Client: My target is the ferredoxin subunit of a bacterial 3-phenylpropionate/cinnamic acid dioxygenase: MLRACTVDELPPGESVRIAGPEPIAVFNADGELYAIGDTCSHQDASLADGWLEGCFVECPLHAALFDLRTGLPSCLPAKEAVRTYEVRVEAGVIYVLAEAAGRAEDAA

The starting design is a 73-residue minibinder: SYYAREAQKYLNKMLEYAKQGDLERFKEAYHAQHYYKELFAASPFSERRRFERENRELKDEIRREHRKAIARQ

Predicted structure:
């Protein structure tokens, strides 16, 4: 598991970036925590820098919206999904499951 | 901090270039501000949070002007 921050450090409407070879963006969308791959599928921008609106984040360079629940883009300019990650909160700390999270996409 | 001031400088350039419709320079300024924000990794997490809070209104203005610039493209 990757440690992101404490719950108190990520209030609703904010995001945090977990640096690394595959950076991960964590969002607090109206009290719900989501984690997705941080690199916009066009590979030009950090989604943690984007604008959070409901369960979507807007890429800061292309204005493409990504659904935080699925990682899927909402419009045609961006066609590739970003990876989604499972989020857990333990003892007030937010963790992201980078290794245990499924490689089995499409397996509901 | 120095990294925070540099990041803010490039946020202001992003706004300026968005108002001018200069999407190439906007993109360059975005990457510069992101670079300096990544240097906060040597800083406490709270410095990044403070930066984002202090610049929330500027970033919202950048979003509005950037959307206008894209729409005119």
């Amino acid at each position: 598991m990757l440690r992101a921050c404490t719950v108190d450090e990520l209030p609703p409407g904010e995001s945090v970036r977990i640096a690394g070879p595959e950076p991960i963006a964590v969002f607090n969308a109206d009290g719900e925590l989501y984690a997705i791959g941080d690199t916009c599928s066009h590979q030009d921008a950090s989604l943690a820098d984007g604008w959070l609106e409901g369960c979507f984040v807007e890429c800061p360079l292309h204005a493409a919206l990504f659904d935080l629940r699925t990682g899927l883009p909402s419009c045609l300019p961006a066609k590739e999904a970003v990876r989604t990650y499972e989020v857990r909160v333990e003892a007030g700390v937010i963790y992201v499951l980078a290794e245990a999270a499924g490689r089995a996409e499409d397996a509901a | 901090s120095y990294y925070a001031r540099e990041a803010q400088k490039y946020l202001n350039k992003m706004l300026e270039y968005a108002k001018q419709g200069d999407l190439e320079r906007f993109k360059e300024a975005y990457h510069a501000q992101h670079y300096y924000k990544e240097l906060f990794a040597a800083s406490p997490f709270s410095e990044r949070r403070r930066f984002e809070r202090e610049n929330r209104e500027l970033k919202d203005e950048i979003r509005r002007e950037h959307r206008k610039a894209i729409a005119r493209q």

How does it sit?

Consultant: It lays its second and third helices against a largely acidic surface. On helix 2, the binder's Y30 nestles among target A45, D49, P60 and L61, while binder F26 and K27 also lean on L61. Binder H34 and K37 engage target D49, and binder E38 pairs with target R17.

On helix 3, binder F45 rests on target C5, E9 and V16. The binder's R49, R53 and R56 form salt bridges with target E14, and its R63 lies against target W51 while pairing with E53 and E58. These structures, like every change in binding we discuss, are computed rather than measured.

Client: What does R49K do, on the binder's helix 3?

Consultant: Predicted affinity is higher, and this mutant becomes the reference, the design that subsequent substitutions are made on and compared with. R49 has a salt bridge to target E14 and a hydrogen bond to the backbone of target E9, whereas lysine only grazes the surface. Binder R63 newly rests against target E58, but the local contacts do not explain the gain.

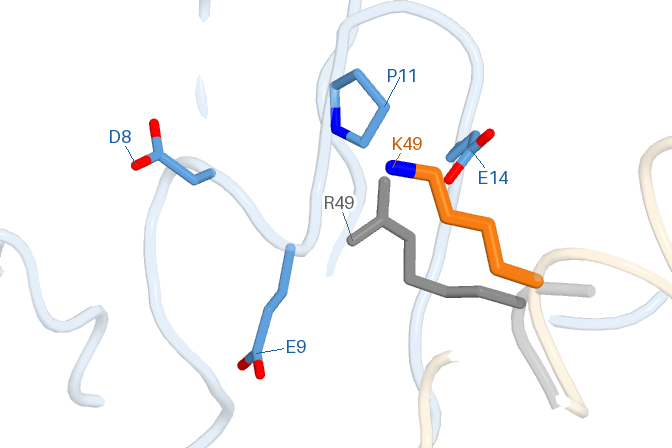
R49K near target D8, E9, P11 and E14, with the old side chain gray, the new one orange and target residues blue. In every panel, a dashed line is a polar contact in that particular model; only those that persist from model to model count as bonds in the text.

Client: And R63P, further along that helix?

Consultant: That mutant is predicted to bind far worse. Proline keeps none of the arginine's contacts with target W51, E53 and E58, and binder K59 and H66 lose hydrogen bonds too. It may also distort the helix, since it has no backbone amide hydrogen to donate.

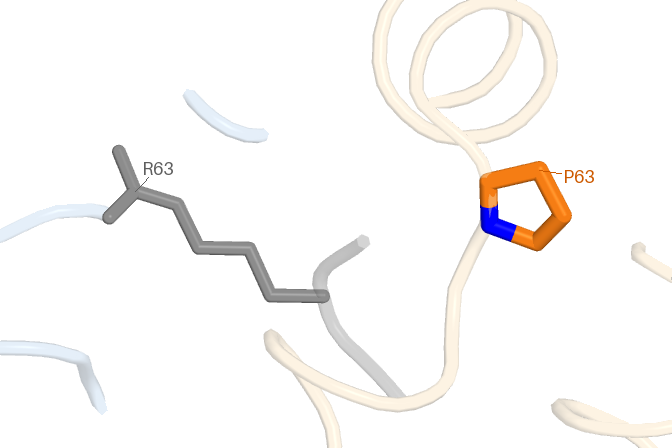
R63P, with the old binder laid onto the new pose and no target residue near enough to draw.

Client: What about F26R with Q33F, both on helix 2?

Consultant: The pair is superior by the score and joins R49K in the reference. Binder position 26 trades contact with target L61 for a hydrogen bond to the backbone of target P60, while binder H66 loses its own bond to that backbone. F33 lies against target D49, which the glutamine hardly reaches. This mutant alone cannot tell us which substitution helps.

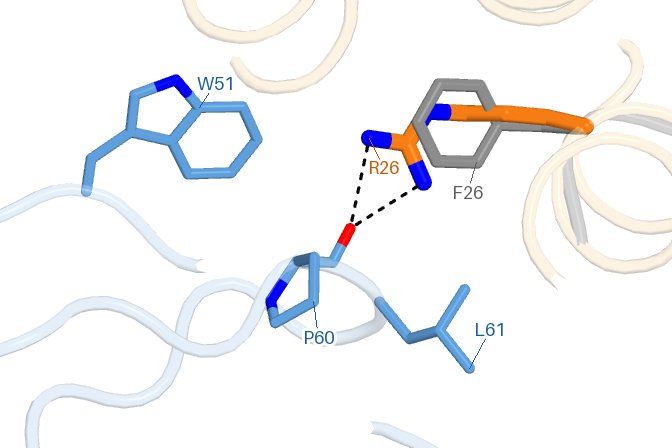
F26R beside target W51, P60 and L61.

Client: How do F33H and R63M fare together?

Consultant: Predicted affinity is much lower. Histidine loses the phenylalanine's hold on target D49, and binder Y30 and H34 lose contacts there too. Methionine still touches target W51 but, being uncharged, cannot form salt bridges with E53 and E58. Either substitution could contribute to the drop.

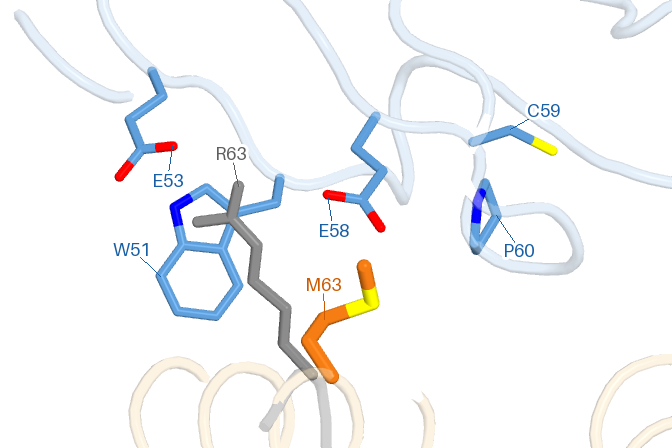
R63M with target W51, E53, E58, C59 and P60.

Client: What happens with Y30F on helix 2?

Consultant: The predicted effect is strongly negative. The ring still fits against target A45, P60 and L61, but the hydrogen bonds to target D49 and the S46 backbone disappear. Binder H34 also lets go of target D49 and R17. Since only a hydroxyl is removed, I infer that it helps hold this stretch of helix in place.

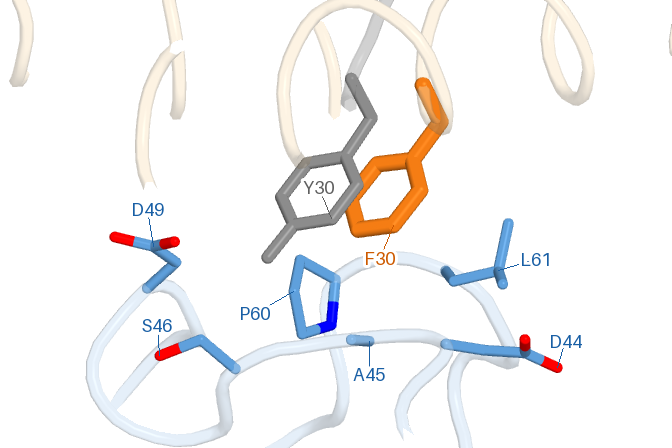
Y30F among target D44, A45, S46, D49, P60 and L61.

Client: And F33T combined with F45V?

Consultant: This mutant is inferior by the score. Threonine makes no lasting contact where F33 meets target D49, while valine still touches target E9, as F45 does. Both new residues are smaller and beta-branched, which helices tend to disfavor, so reach or helix stability may suffer at either site.

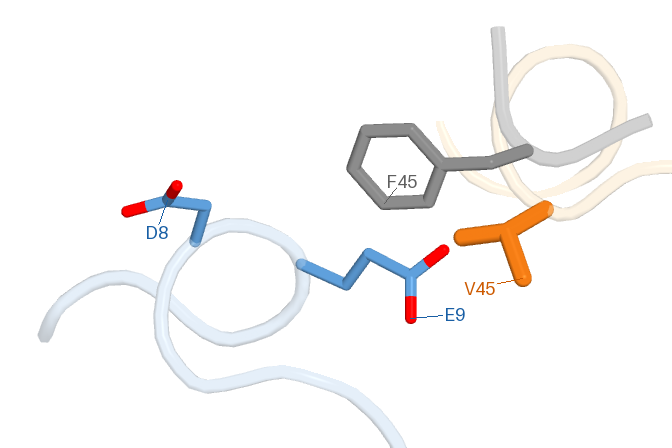
F45V next to target D8 and E9.

Client: What does E38D do on helix 2?

Consultant: It is predicted to bind worse. Aspartate keeps the salt bridge with target R17 but loses the glutamate's packing against it, as does binder H34. The charge is the same, so the extra methylene of glutamate probably allows a closer fit.

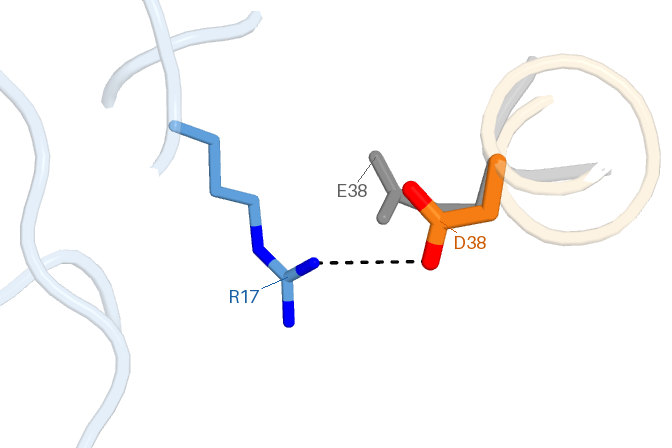
E38D opposite target R17.

Client: How about R63N?

Consultant: Predicted affinity is far lower. Asparagine touches target W51 and hydrogen-bonds to target E58, but the salt bridges to E53 and E58 are gone. A short, neutral side chain seems a poor replacement for a long, positive one here, a reading that also fits the proline and methionine mutants.

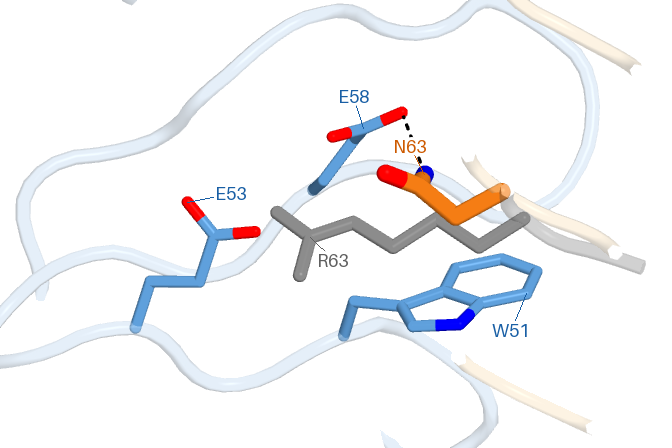
R63N with target W51, E53 and E58.

Client: And F45Y on helix 3?

Consultant: Predicted binding is essentially unchanged, so the reference keeps F45. Either ring rests on target E9, and the added hydroxyl finds no steady partner in this mutant.

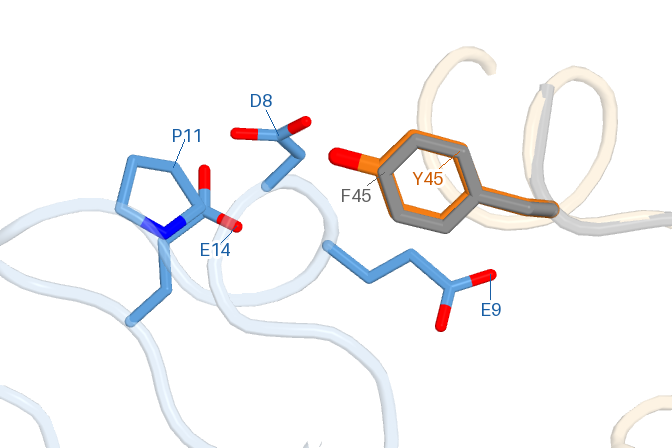
F45Y near target D8, E9, P11 and E14.

Client: What comes of K37W with F45K?

Consultant: The predicted effect is negative. Tryptophan gives up the salt bridge from binder K37 to target D49 and scarcely meets that residue, and binder F33 loses it as well. The new K45 touches target E9 without forming a salt bridge. The cost could come from the lost charge pair, the lost ring at 45, or both.

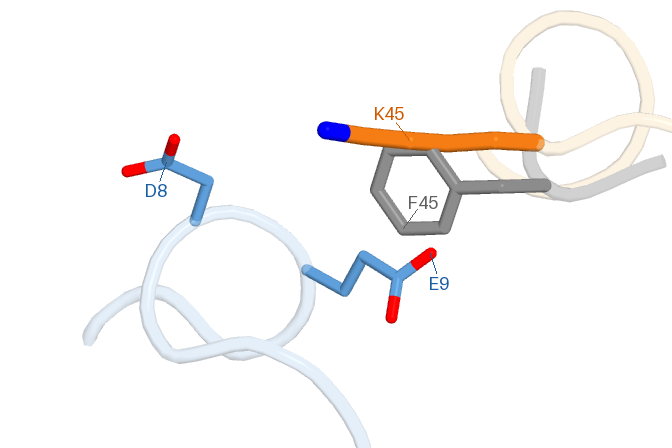
F45K beside target D8 and E9.

Client: What if K27E, on helix 2, accompanies F45Y?

Consultant: The mutant is about level with the reference by the score, and neither substitution is kept. Binder position 27 still touches target L61 but loses the salt bridge it has to target D44 in the reference. Y45 now lies against target C5, E9 and V16 and hydrogen-bonds to the E9 backbone. Gains along helix 3 may offset losses along helix 2.

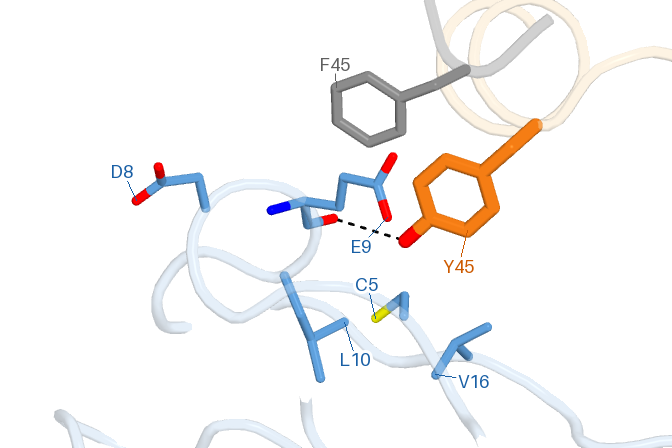
F45Y with target C5, D8, E9, L10 and V16.

Client: And F45N by itself?

Consultant: Predicted affinity is lower. Asparagine keeps contact with target E9 and even adds a hydrogen bond to it, though binder H34 slips off target R17. With tyrosine tolerated, I infer that a broad ring suits this site better than a small polar group. Hydrogen bonds near the surface often add little because water competes for them.

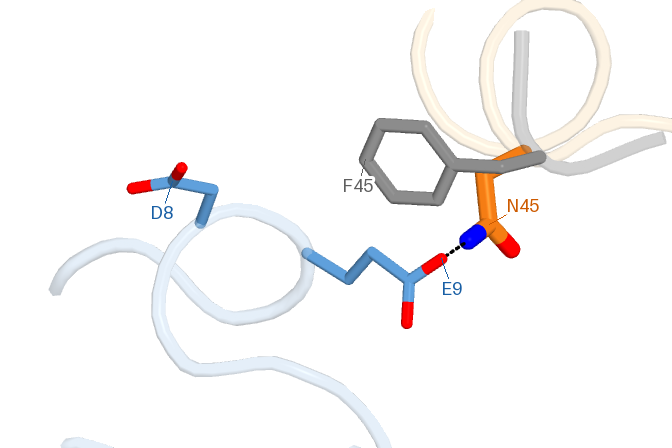
F45N alongside target D8 and E9.

Client: What does R26L do?

Consultant: It is inferior by the score. Leucine's side chain cannot make the arginine's hydrogen bond to the backbone of target P60, and it only brushes target L61, so apparently little replaces what is lost.

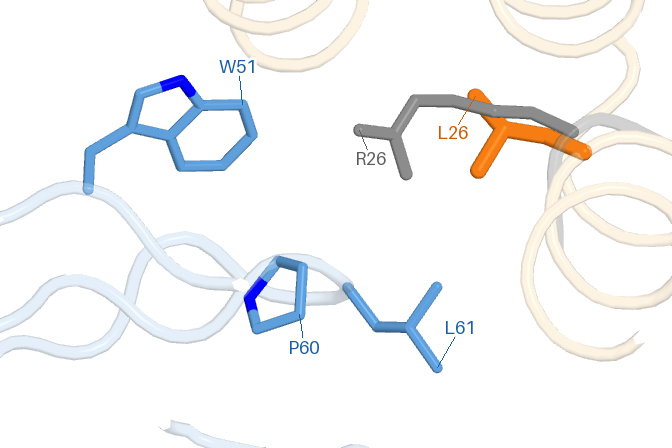
R26L near target W51, P60 and L61.

Client: How does E52R fare, on helix 3?

Consultant: It is predicted to bind better and is carried into the reference. The glutamate has no stable contact with the target, whereas arginine forms a salt bridge with target E14. Binder K59 also gains packing against target W51 and a hydrogen bond to the G50 backbone. Reversing the charge plausibly suits this acidic patch.

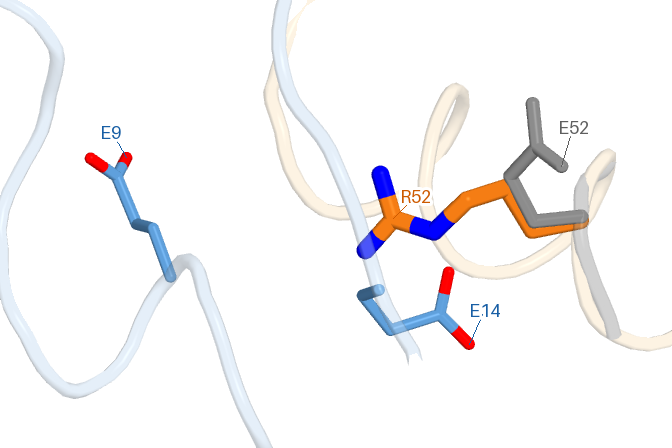
E52R with target E9 and E14.

Client: What about R26K?

Consultant: Its predicted effect is negative. Lysine hydrogen-bonds to the backbone of target P60 just as arginine does, so that bond does not explain the difference. Binder I62 loses contact with target W51, which may contribute.

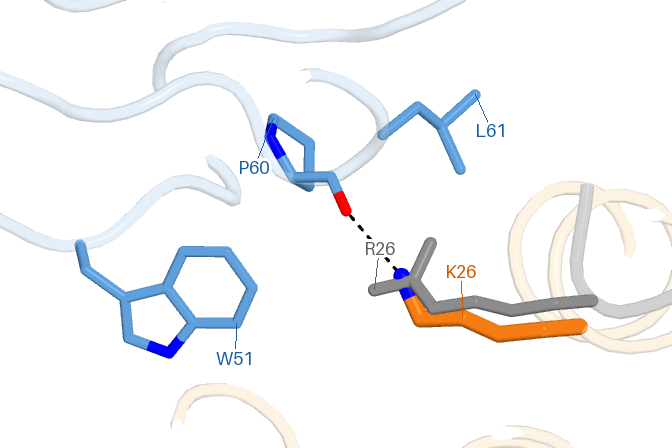
R26K beside target W51, P60 and L61.

Client: And R26F, restoring the starting residue?

Consultant: Predicted affinity is about the same, and R26 stays. Phenylalanine exchanges the bond to target P60 for packing against target L61, seemingly an even trade. This suggests that Q33F supplies the gain in the earlier F26R and Q33F pair, though the binder now also carries E52R.

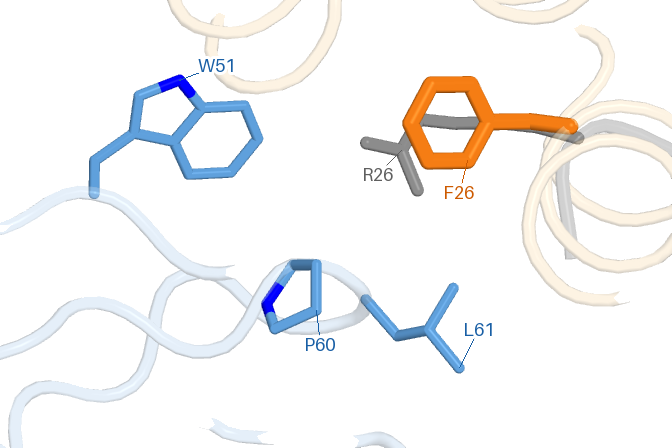
R26F with target W51, P60 and L61.

Client: What happens with Y30E plus R63S?

Consultant: That mutant is predicted to bind far worse. It cannot be placed reliably on the target, so its contacts are unknown. Chemically, it replaces the tyrosine beside target D49 with a like-charged acid and removes the positive charge facing target E53 and E58. Both could hurt, given the other substitutions at these positions.

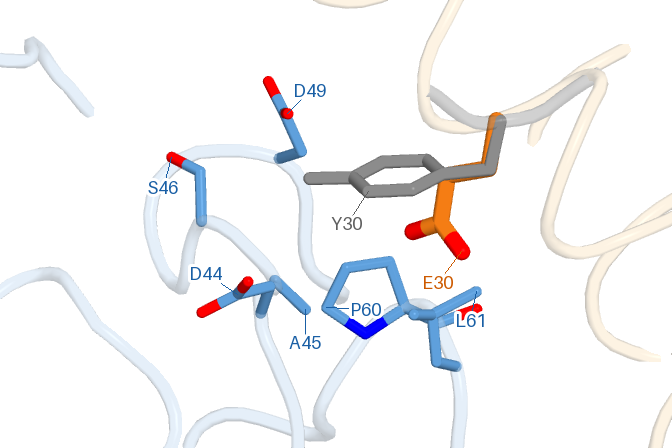
Y30E, with the mutant laid onto the earlier design's pose, among target D44, A45, S46, D49, P60 and L61.

Client: Which design comes out best overall?

Consultant: The reference carrying F26R, Q33F, R49K and E52R, which has a confidently modelled interface and is predicted to bind far better than the start: SYYAREAQKYLNKMLEYAKQGDLERRKEAYHAFHYYKELFAASPFSERKRFRRENRELKDEIRREHRKAIARQ

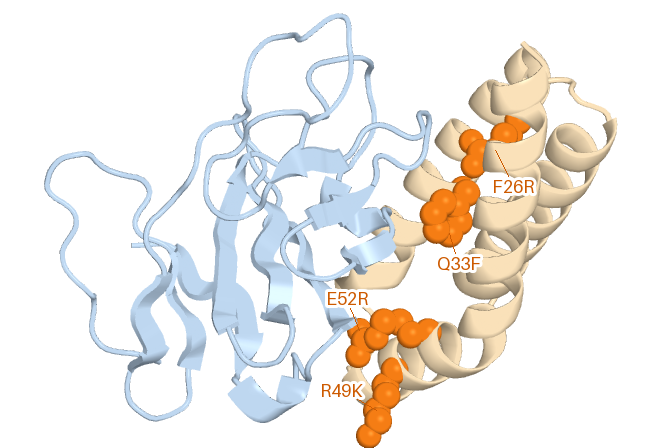
The whole final complex, with the target pale blue, the binder pale orange and side chains that differ from the start as orange spheres.

Client: So what does this target want from a binder?

Consultant: The predictions favor two anchors above all. One is tyrosine at binder position 30, with its ring against target A45, P60 and L61 and hydrogen bonds to target S46 and D49. The other is arginine at 63, long enough to lie on target W51 while pairing with E53 and E58.

Around them, they favor arginine at binder position 52 for target E14, glutamate over aspartate at 38 for target R17, and an aromatic ring at 45 against target E9. Binder position 26 does about equally well with arginine or phenylalanine, and 49 prefers lysine to arginine for unclear reasons. The binder's F33 and K37, both beside target D49, look worth keeping, though that evidence comes only from paired substitutions.

The predictions argue against removing the hydroxyl at binder position 30 or the charge at 63, shortening the acid at 38, giving up the ring at 45, and putting leucine or lysine at 26. Even a conservative substitution can lower predicted affinity, so length and hydrogen bonding deserve as much attention as charge.